# Side-chain replacements in a nanobody against a ribosomal subunit interface protein

The target was the ribosomal subunit interface protein from Mycoplasmatota.

Target sequence: MTSHFETKLAKIMRFDMIDHDNIKAEVVKYEKEDCYTVRLNVSIIKGSVIRSEASAKDVLTAINEVIEKCLDQIRRVKTKHSVKKPNHN

Starting nanobody sequence: ELQLVESGGGLVQAGGSLTVSCAASGFTFSDYGMGWSRQAPGKERELVAYISTDGDTVYEDTVKGRFTISRDNAKNTLYLQMNSLKPEDTAMYYCARYSFFIGGRNYWGQGTQVTVSG

The two are predicted to dock like this:
Amino acid sequence: MTSHFETKLAKIMRFDMIDHDNIKAEVVKYEKEDCYTVRLNVSIIKGSVIRSEASAKDVLTAINEVIEKCLDQIRRVKTKHSVKKPNHN
Amino acid sequence: ELQLVESGGGLVQAGGSLTVSCAASGFTFSDYGMGWSRQAPGKERELVAYISTDGDTVYEDTVKGRFTISRDNAKNTLYLQMNSLKPEDTAMYYCARYSFFIGGRNYWGQGTQVTVSG
Repeated sequence: MTSHFETKLAKIMRFDMIDHDNIKAEVVKYEKEDCYTVRLNVSIIKGSVIRSEASAKDVLTAINEVIEKCLDQIRRVKTKHSVKKPNHN
Repeated sequence: ELQLVESGGGLVQAGGSLTVSCAASGFTFSDYGMGWSRQAPGKERELVAYISTDGDTVYEDTVKGRFTISRDNAKNTLYLQMNSLKPEDTAMYYCARYSFFIGGRNYWGQGTQVTVSG
């Protein structure tokens, strides 16, 4: 589990705007629902925390989904911060 | 006890090459993503390169194509091959073990100095 999560983090570690020292994850197993929930918190330098969550019966599936959600949010923040948004001209 | 011991730093002329190494002990090396960070005087520590447990790599933009991170899980050793060195690469280079779970901590070694002249 730890190694699978570390493998997927490479995609997130590429963004230099995140605080690489402040990435936190939680894995919770819900016995009644027979599922895993993965939560991922990624701090932005001079910014807010990006929080992502995903649930699935298979923990690897939940990890993959939370990483993709986090990447989508990071990309949106990067577009907002990378330049004073031009007039699209 | 967890130890990260860097070595291989030194003085090199611009355009030269250098390999730094990190010997790891006190934990299951293959279970953790590892990386190299650097800190120049008066600057904040920055990520240089990261390698996951499965060997996926990430590089800071200014070192891409010049630096190569690798790991040898059998020897518990992390490497950074640095080619085409520039004066702006001058920094203390730290080996890092990453932990991203709640309650976990990132760890750094004492560092090895790389100085690029010219």

Every structure and change in binding described here was predicted by computer, and none was measured in the lab.

## Round 1: Ser52Gln and Phe100Gln

The binder received Ser52Gln in its CDR2 loop and Phe100Gln in its CDR3 loop, and underperformed in silico. Neither it nor the starting nanobody could be placed reliably on the target, so contacts could not explain the result. The starting sequence remained the working design.

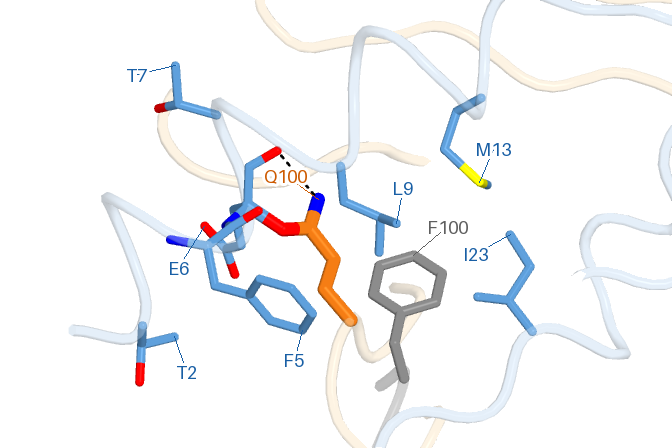
Binder replacement Phe100Gln, with the old side chain in gray, the new one in orange and target residues, including Phe5, Glu6 and Leu9, in blue. Each close-up shows one of several predicted models, with close polar atoms joined by dashes; the discussion ignores those that don't recur across predictions.

## Round 2: Val58Leu

Val58Leu, in the binder's CDR2, was predicted to impair binding and was dropped. Leucine is similarly hydrophobic and one carbon larger, but without a dependable pose its fit could not be judged.

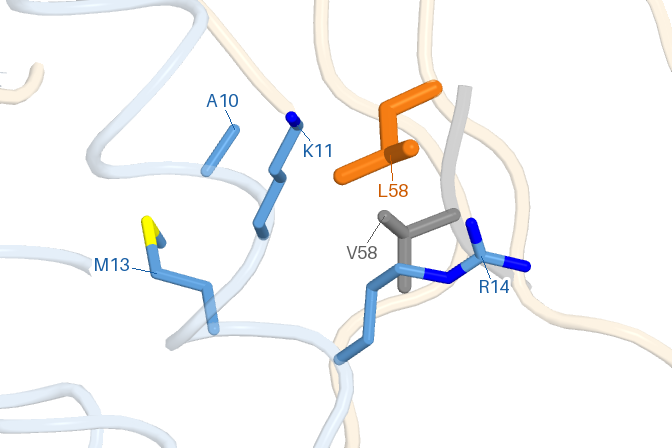
Binder replacement Val58Leu with target residues Ala10, Lys11, Met13 and Arg14.

## Round 3: Phe100Tyr

The CDR3 replacement Phe100Tyr was expected to hurt and was not kept. It added only a hydroxyl to the binder's ring, whose surroundings were uncertain in both versions.

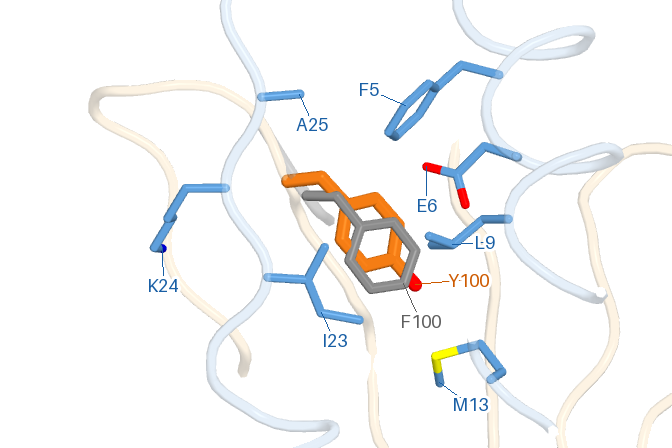
Binder replacement Phe100Tyr with target residues including Phe5, Leu9 and Ile23.

## Round 4: Gly33Lys and Asn106Arg

Together, Gly33Lys in CDR1 and Asn106Arg in CDR3 were expected to reduce affinity. Each gave the binder a long, positively charged side chain, but no trustworthy contacts showed what either did. Both were discarded.

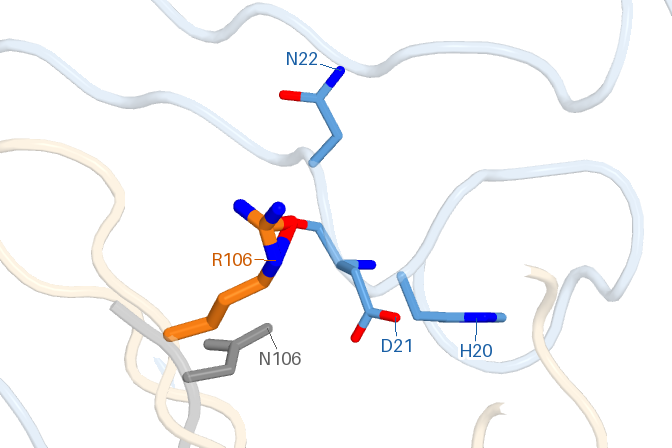
Binder replacement Asn106Arg with target residues His20, Asp21 and Asn22.

## Round 5: Tyr32Pro and Phe100Met

A binder carrying Tyr32Pro in CDR1 and Phe100Met in CDR3 underperformed in silico and was set aside. It lost two aromatic rings and gained a proline, which restricts the backbone. Its placement stayed uncertain, as did the cause.

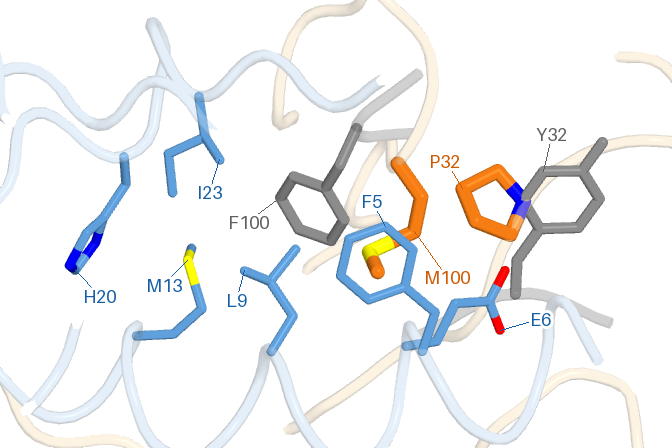
Binder replacements Phe100Met and Tyr32Pro with target residues including Phe5, Met13 and His20.

## Round 6: Phe100Arg

Phe100Arg was predicted to impair binding, so the binder kept its phenylalanine. Trading a hydrophobic ring for a charge changed CDR3's chemistry considerably, but neither complex was credible enough to interpret.

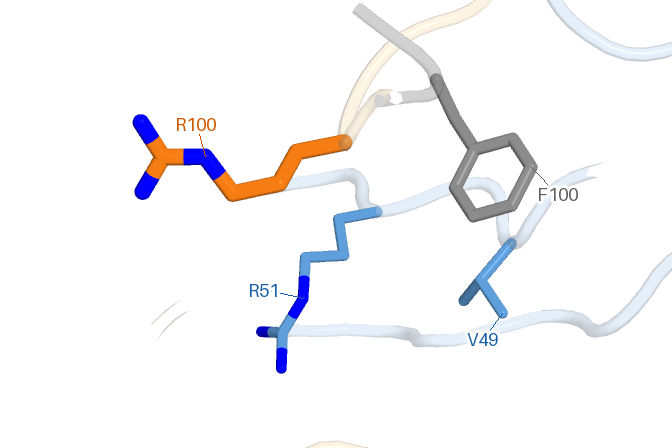
Binder replacement Phe100Arg with target residues Val49 and Arg51, the old binder laid onto the new pose.

## Round 7: Asn106Ser

With Asn106Ser in CDR3, the binder underperformed in silico. An amide gave way to a smaller hydroxyl side chain, again with no reliable contacts to compare. The working design was still the starting sequence.

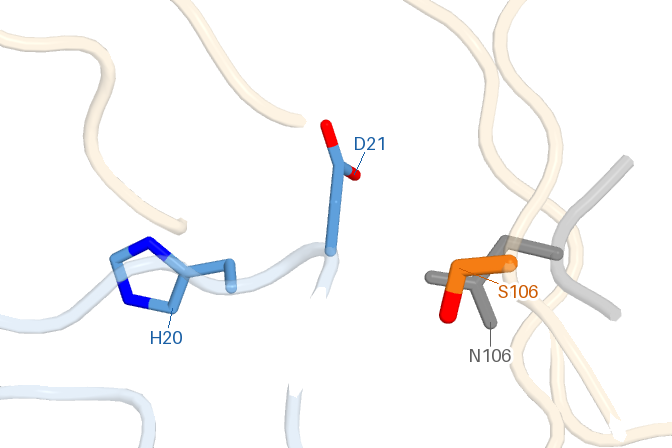
Binder replacement Asn106Ser with target residues His20 and Asp21.

## Round 8: Gly33Ala

Gly33Ala, in CDR1, was predicted to improve binding and entered the working design. The binder now had a well-defined pose, in which its Ala33 rested against Glu6 on a target helix and hydrogen-bonded to that residue through its own backbone.

Alanine adds a methyl group and allows fewer backbone shapes than glycine, so it may have both filled a small space and steadied the loop. The lysine of round 4 may have been too large here, though it was never tried alone.

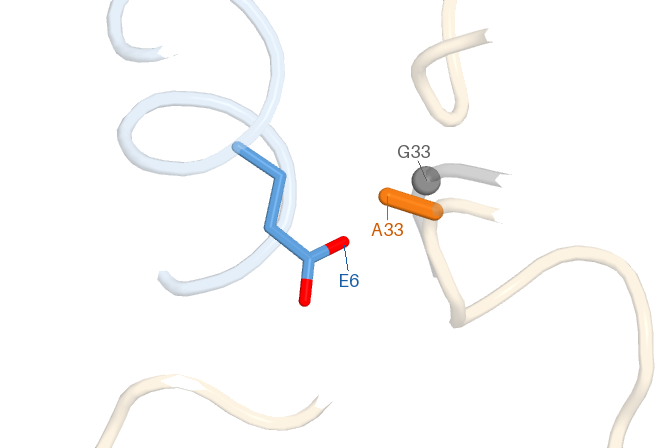
Binder replacement Gly33Ala with target residue Glu6.

## Round 9: Val58Leu and Phe101Tyr

Combining Val58Leu in CDR2 with Phe101Tyr in CDR3 was expected to reduce affinity sharply, and neither was kept. In the working design, binder Val58 lay against Ala10, Met13 and Arg14 of the target helix. Binder Phe101 reached both the target's helix, at Thr2 and Phe5, and its strand, at Ala25 and Val27.

The variant had no dependable pose. Extra bulk or a hydroxyl may have disturbed these largely nonpolar contacts, but the two effects could not be separated.

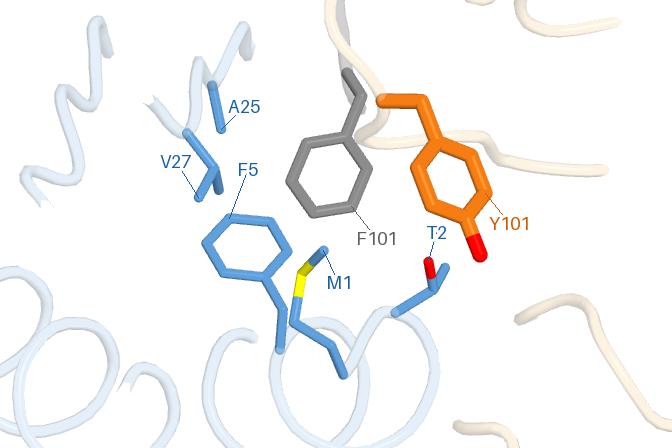
Binder replacement Phe101Tyr, laid onto the earlier design's pose, with target residues including Phe5, Ala25 and Val27.

## Round 10: Tyr98Arg and Ile102Tyr

The CDR3 pair Tyr98Arg and Ile102Tyr underperformed in silico and was dropped. Binder Tyr98 had only grazed the target's Glu6, Met13, His20 and Asp21, while binder Ile102 had leaned on target Glu26 and shared a backbone-to-backbone hydrogen bond with target Ala25. Afterward the pose became uncertain, perhaps because the new charge or the larger ring unsettled the loop beside the target strand.

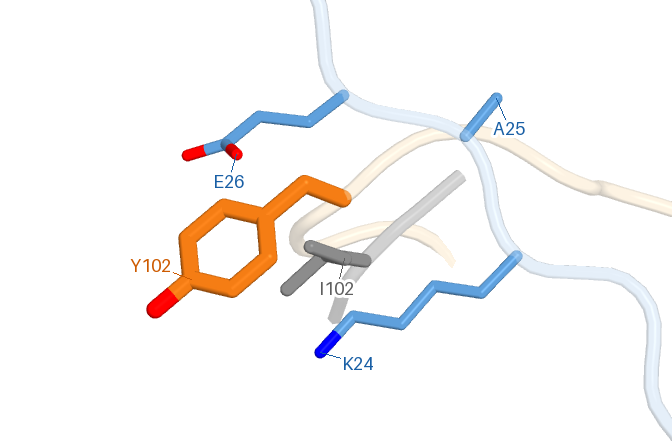
Binder replacement Ile102Tyr with target residues Lys24, Ala25 and Glu26.

## Round 11: Asn106Thr

Asn106Thr was expected to hurt, and the working design stayed as it was. Binder Asn106 had made only glancing contact with the target's loop residues His20 and Asp21, yet the variant could not be placed reliably. Such light contacts explain little, although threonine's branching near the backbone might have altered CDR3's shape.

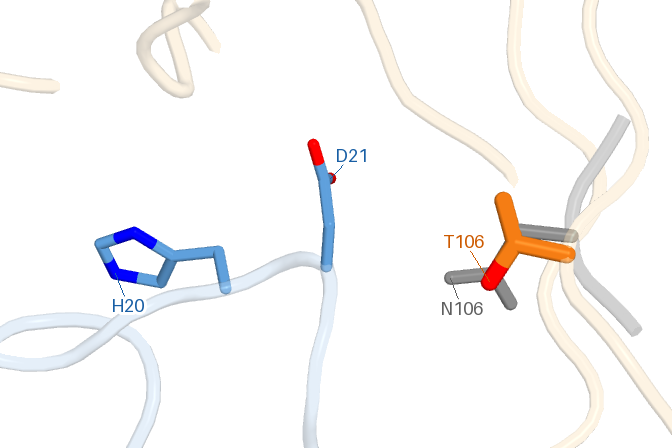
Binder replacement Asn106Thr with target residues His20 and Asp21.

## Round 12: Val58Tyr and Phe100Ala

Val58Tyr with Phe100Ala was predicted to impair binding severely, and both were rejected. Binder Phe100 had nestled among the target's Phe5, Glu6, Leu9 and Ile23, with its backbone hydrogen-bonded to that of target Ala25.

Alanine would leave much of that hydrophobic patch uncovered, while tyrosine might crowd the target helix where binder Val58 had sat. Either could explain why the variant lost its defined pose.

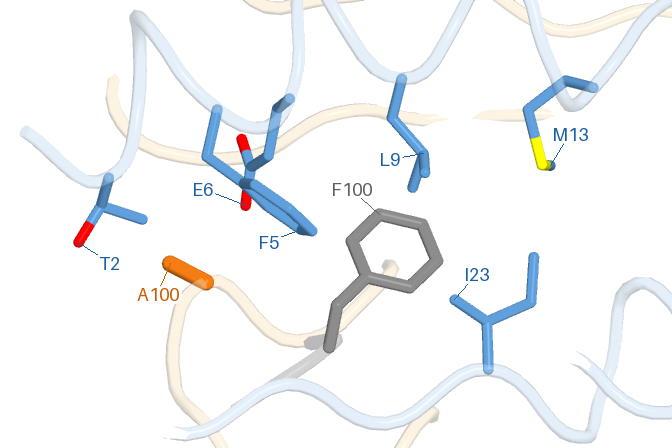
Binder replacement Phe100Ala, laid onto the earlier design's pose, with target residues including Phe5, Leu9 and Ile23.

## Round 13: Ser52Ala

Ser52Ala, in CDR2, left predicted binding about the same and was not adopted. Binder Ser52 had hydrogen-bonded to target Thr7, whereas alanine merely brushed target Glu6 and Thr7. That bond apparently contributed little, as can happen when water is an equally good partner.

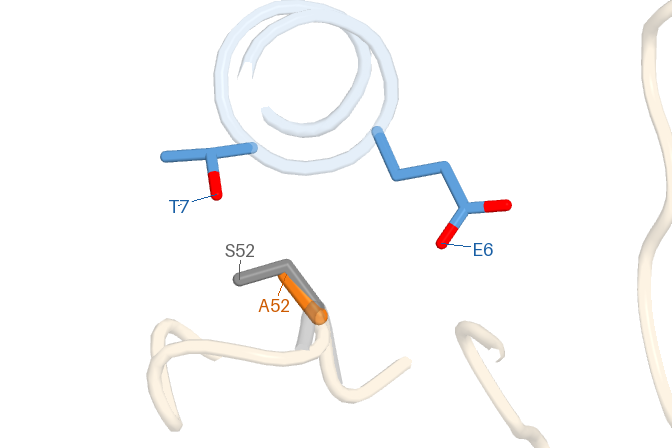
Binder replacement Ser52Ala with target residues Glu6 and Thr7.

## Round 14: Asp56His

The CDR2 replacement Asp56His was expected neither to help nor to hurt, so the binder kept Asp56. Both side chains sat against target Thr7, suggesting that this contact did not need a negative charge.

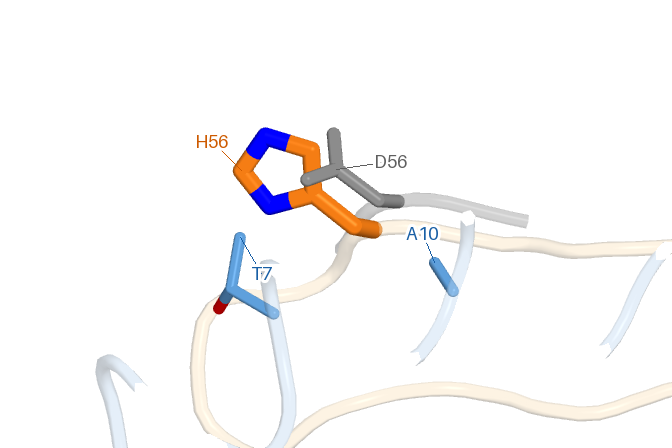
Binder replacement Asp56His with target residues Thr7 and Ala10.

## Round 15: Asp54Ser and Ile102Asn

With Asp54Ser in CDR2 and Ile102Asn in CDR3, the binder outperformed the working design in silico, and both were carried forward. Binder Ser54 hydrogen-bonded to target Thr7, as aspartate had. Binder Asn102 preserved the backbone pairing with target Ala25 and exchanged isoleucine's contact with target Glu26 for a hydrogen bond to the backbone of target Val27.

Elsewhere, binder Thr53 and Asp56 gained hydrogen bonds to target Glu6 and Thr7, respectively, while binder Ser52 lost its bond to Thr7. An amide suits a strand's exposed backbone, and removing a negative charge near Glu6 may have eased repulsion, but neither replacement was tested alone.

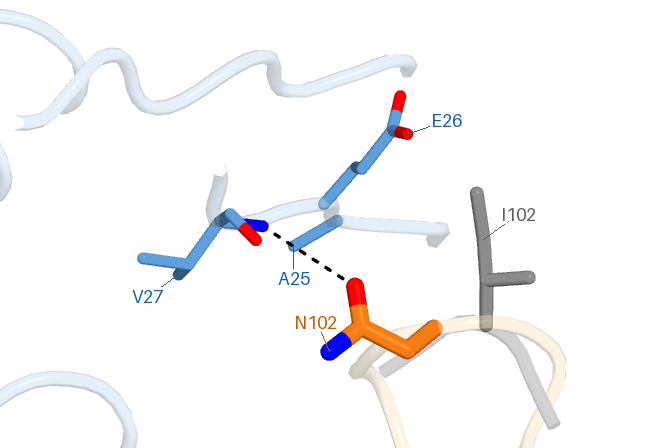
Binder replacement Ile102Asn with target residues Ala25, Glu26 and Val27.

## Round 16: Val58Met and Tyr98Thr

Val58Met and Tyr98Thr together were expected to reduce affinity greatly and were discarded. Binder Val58 had covered target Ala10, Met13 and Arg14, and binder Tyr98 had just reached target His20. No reliable pose survived the change. Long, flexible methionine may have fitted the helix less well than compact valine, or the tyrosine may have supported CDR3 from within the binder.

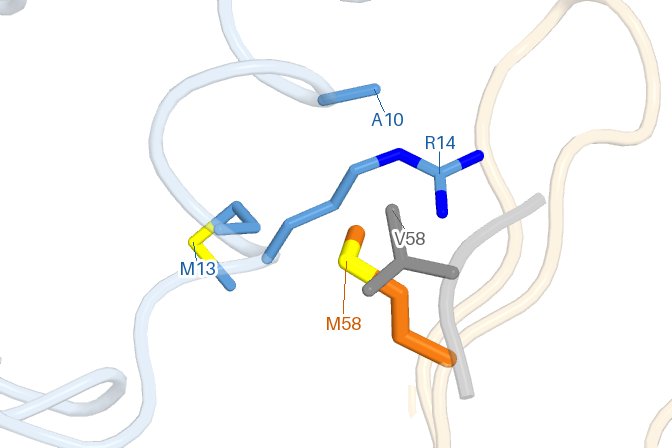
Binder replacement Val58Met with target residues Ala10, Met13 and Arg14.

## Round 17: Thr53Ser

Thr53Ser, in CDR2, was expected to enhance affinity and joined the working design. Binder Thr53 had hydrogen-bonded to target Glu6, and serine kept that bond while also engaging Glu6 through its backbone. Shedding the methyl group probably let the loop settle closer to the glutamate, whose carboxylate is a good hydrogen-bond acceptor.

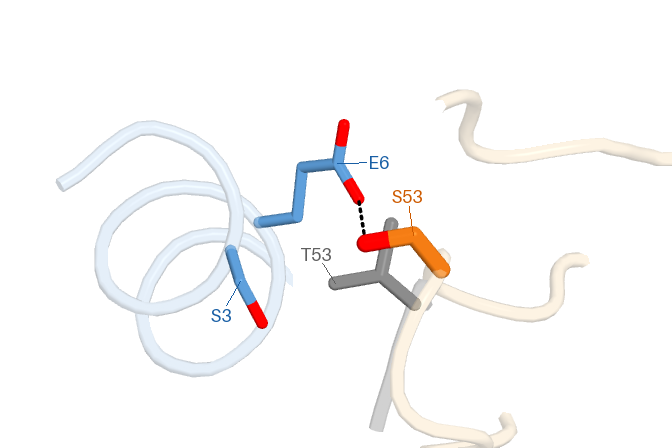
Binder replacement Thr53Ser with target residues Ser3 and Glu6.

## Round 18: Ser52Ala and Asp56Val

The CDR2 pair Ser52Ala and Asp56Val was predicted to improve binding and was kept. Binder Ala52 lay against target Glu6, as serine had, while binder Val56 stayed against target Thr7 without aspartate's hydrogen bond. Nearby, binder Ser53 gained a hydrogen bond to target Ser3, and the backbone of binder Ala33 regained one to Glu6.

By this stage Ser52 had no hydrogen bond to the target left to lose, and small nonpolar side chains may have fitted the helix more snugly. Ser52Ala had been neutral in an earlier working design, so the gain could reflect valine, the changed surroundings or the combination.

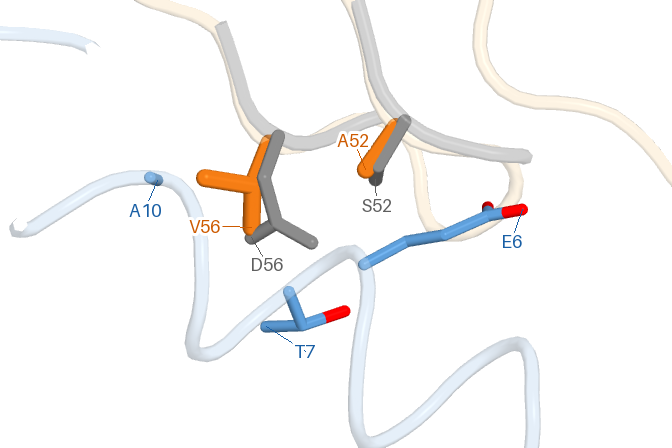
Binder replacements Ser52Ala and Asp56Val with target residues Glu6, Thr7 and Ala10.

## The final design

The design from round 18 was the best overall. It carried Gly33Ala, Ser52Ala, Thr53Ser, Asp54Ser, Asp56Val and Ile102Asn, far outperformed the starting nanobody in silico, and had a confidently predicted interface.

Final sequence: ELQLVESGGGLVQAGGSLTVSCAASGFTFSDYAMGWSRQAPGKERELVAYIASSGVTVYEDTVKGRFTISRDNAKNTLYLQMNSLKPEDTAMYYCARYSFFNGGRNYWGQGTQVTVSG

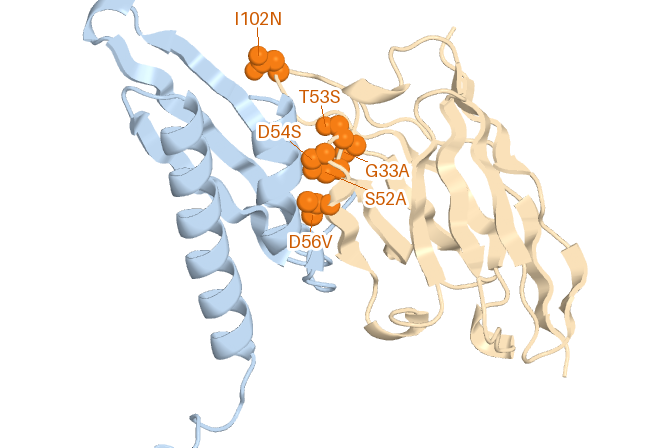
The whole final complex, with the target in pale blue, the binder in pale orange and side chains that differ from the start as orange spheres.

## What this target wants from a binder

Around the target's Ser3, Glu6 and Thr7, the predictions favored small, uncharged binder residues. Ala33, Ala52 and Val56 supplied close packing, while Ser53, Ser54 and the Ala33 backbone supplied hydrogen bonds. Farther along the helix, the binder's aromatic Tyr50 and compact Val58 covered target Ala10 and Met13.

Between the target's helix and strand, the favored design kept binder Phe100 and Phe101 against a hydrophobic surface that included Phe5, Leu9, Ile23 and Val27. The backbones of binder Phe100 and Asn102 paired with target Ala25, and that of binder Gly104 bonded to target Lys24. The binder's Asn106, with framework residues Leu47 and Trp108, met the target loop at His20 and Asp21.

The predictions disfavored every variant that enlarged binder Val58 or replaced its Tyr98, Phe100, Phe101 or Asn106, although many of those replacements came in pairs or before a reliable pose existed. On balance, they favored leaving those residues intact and facing the start of the target helix with short side chains that give the binder's backbone room to reach Glu6.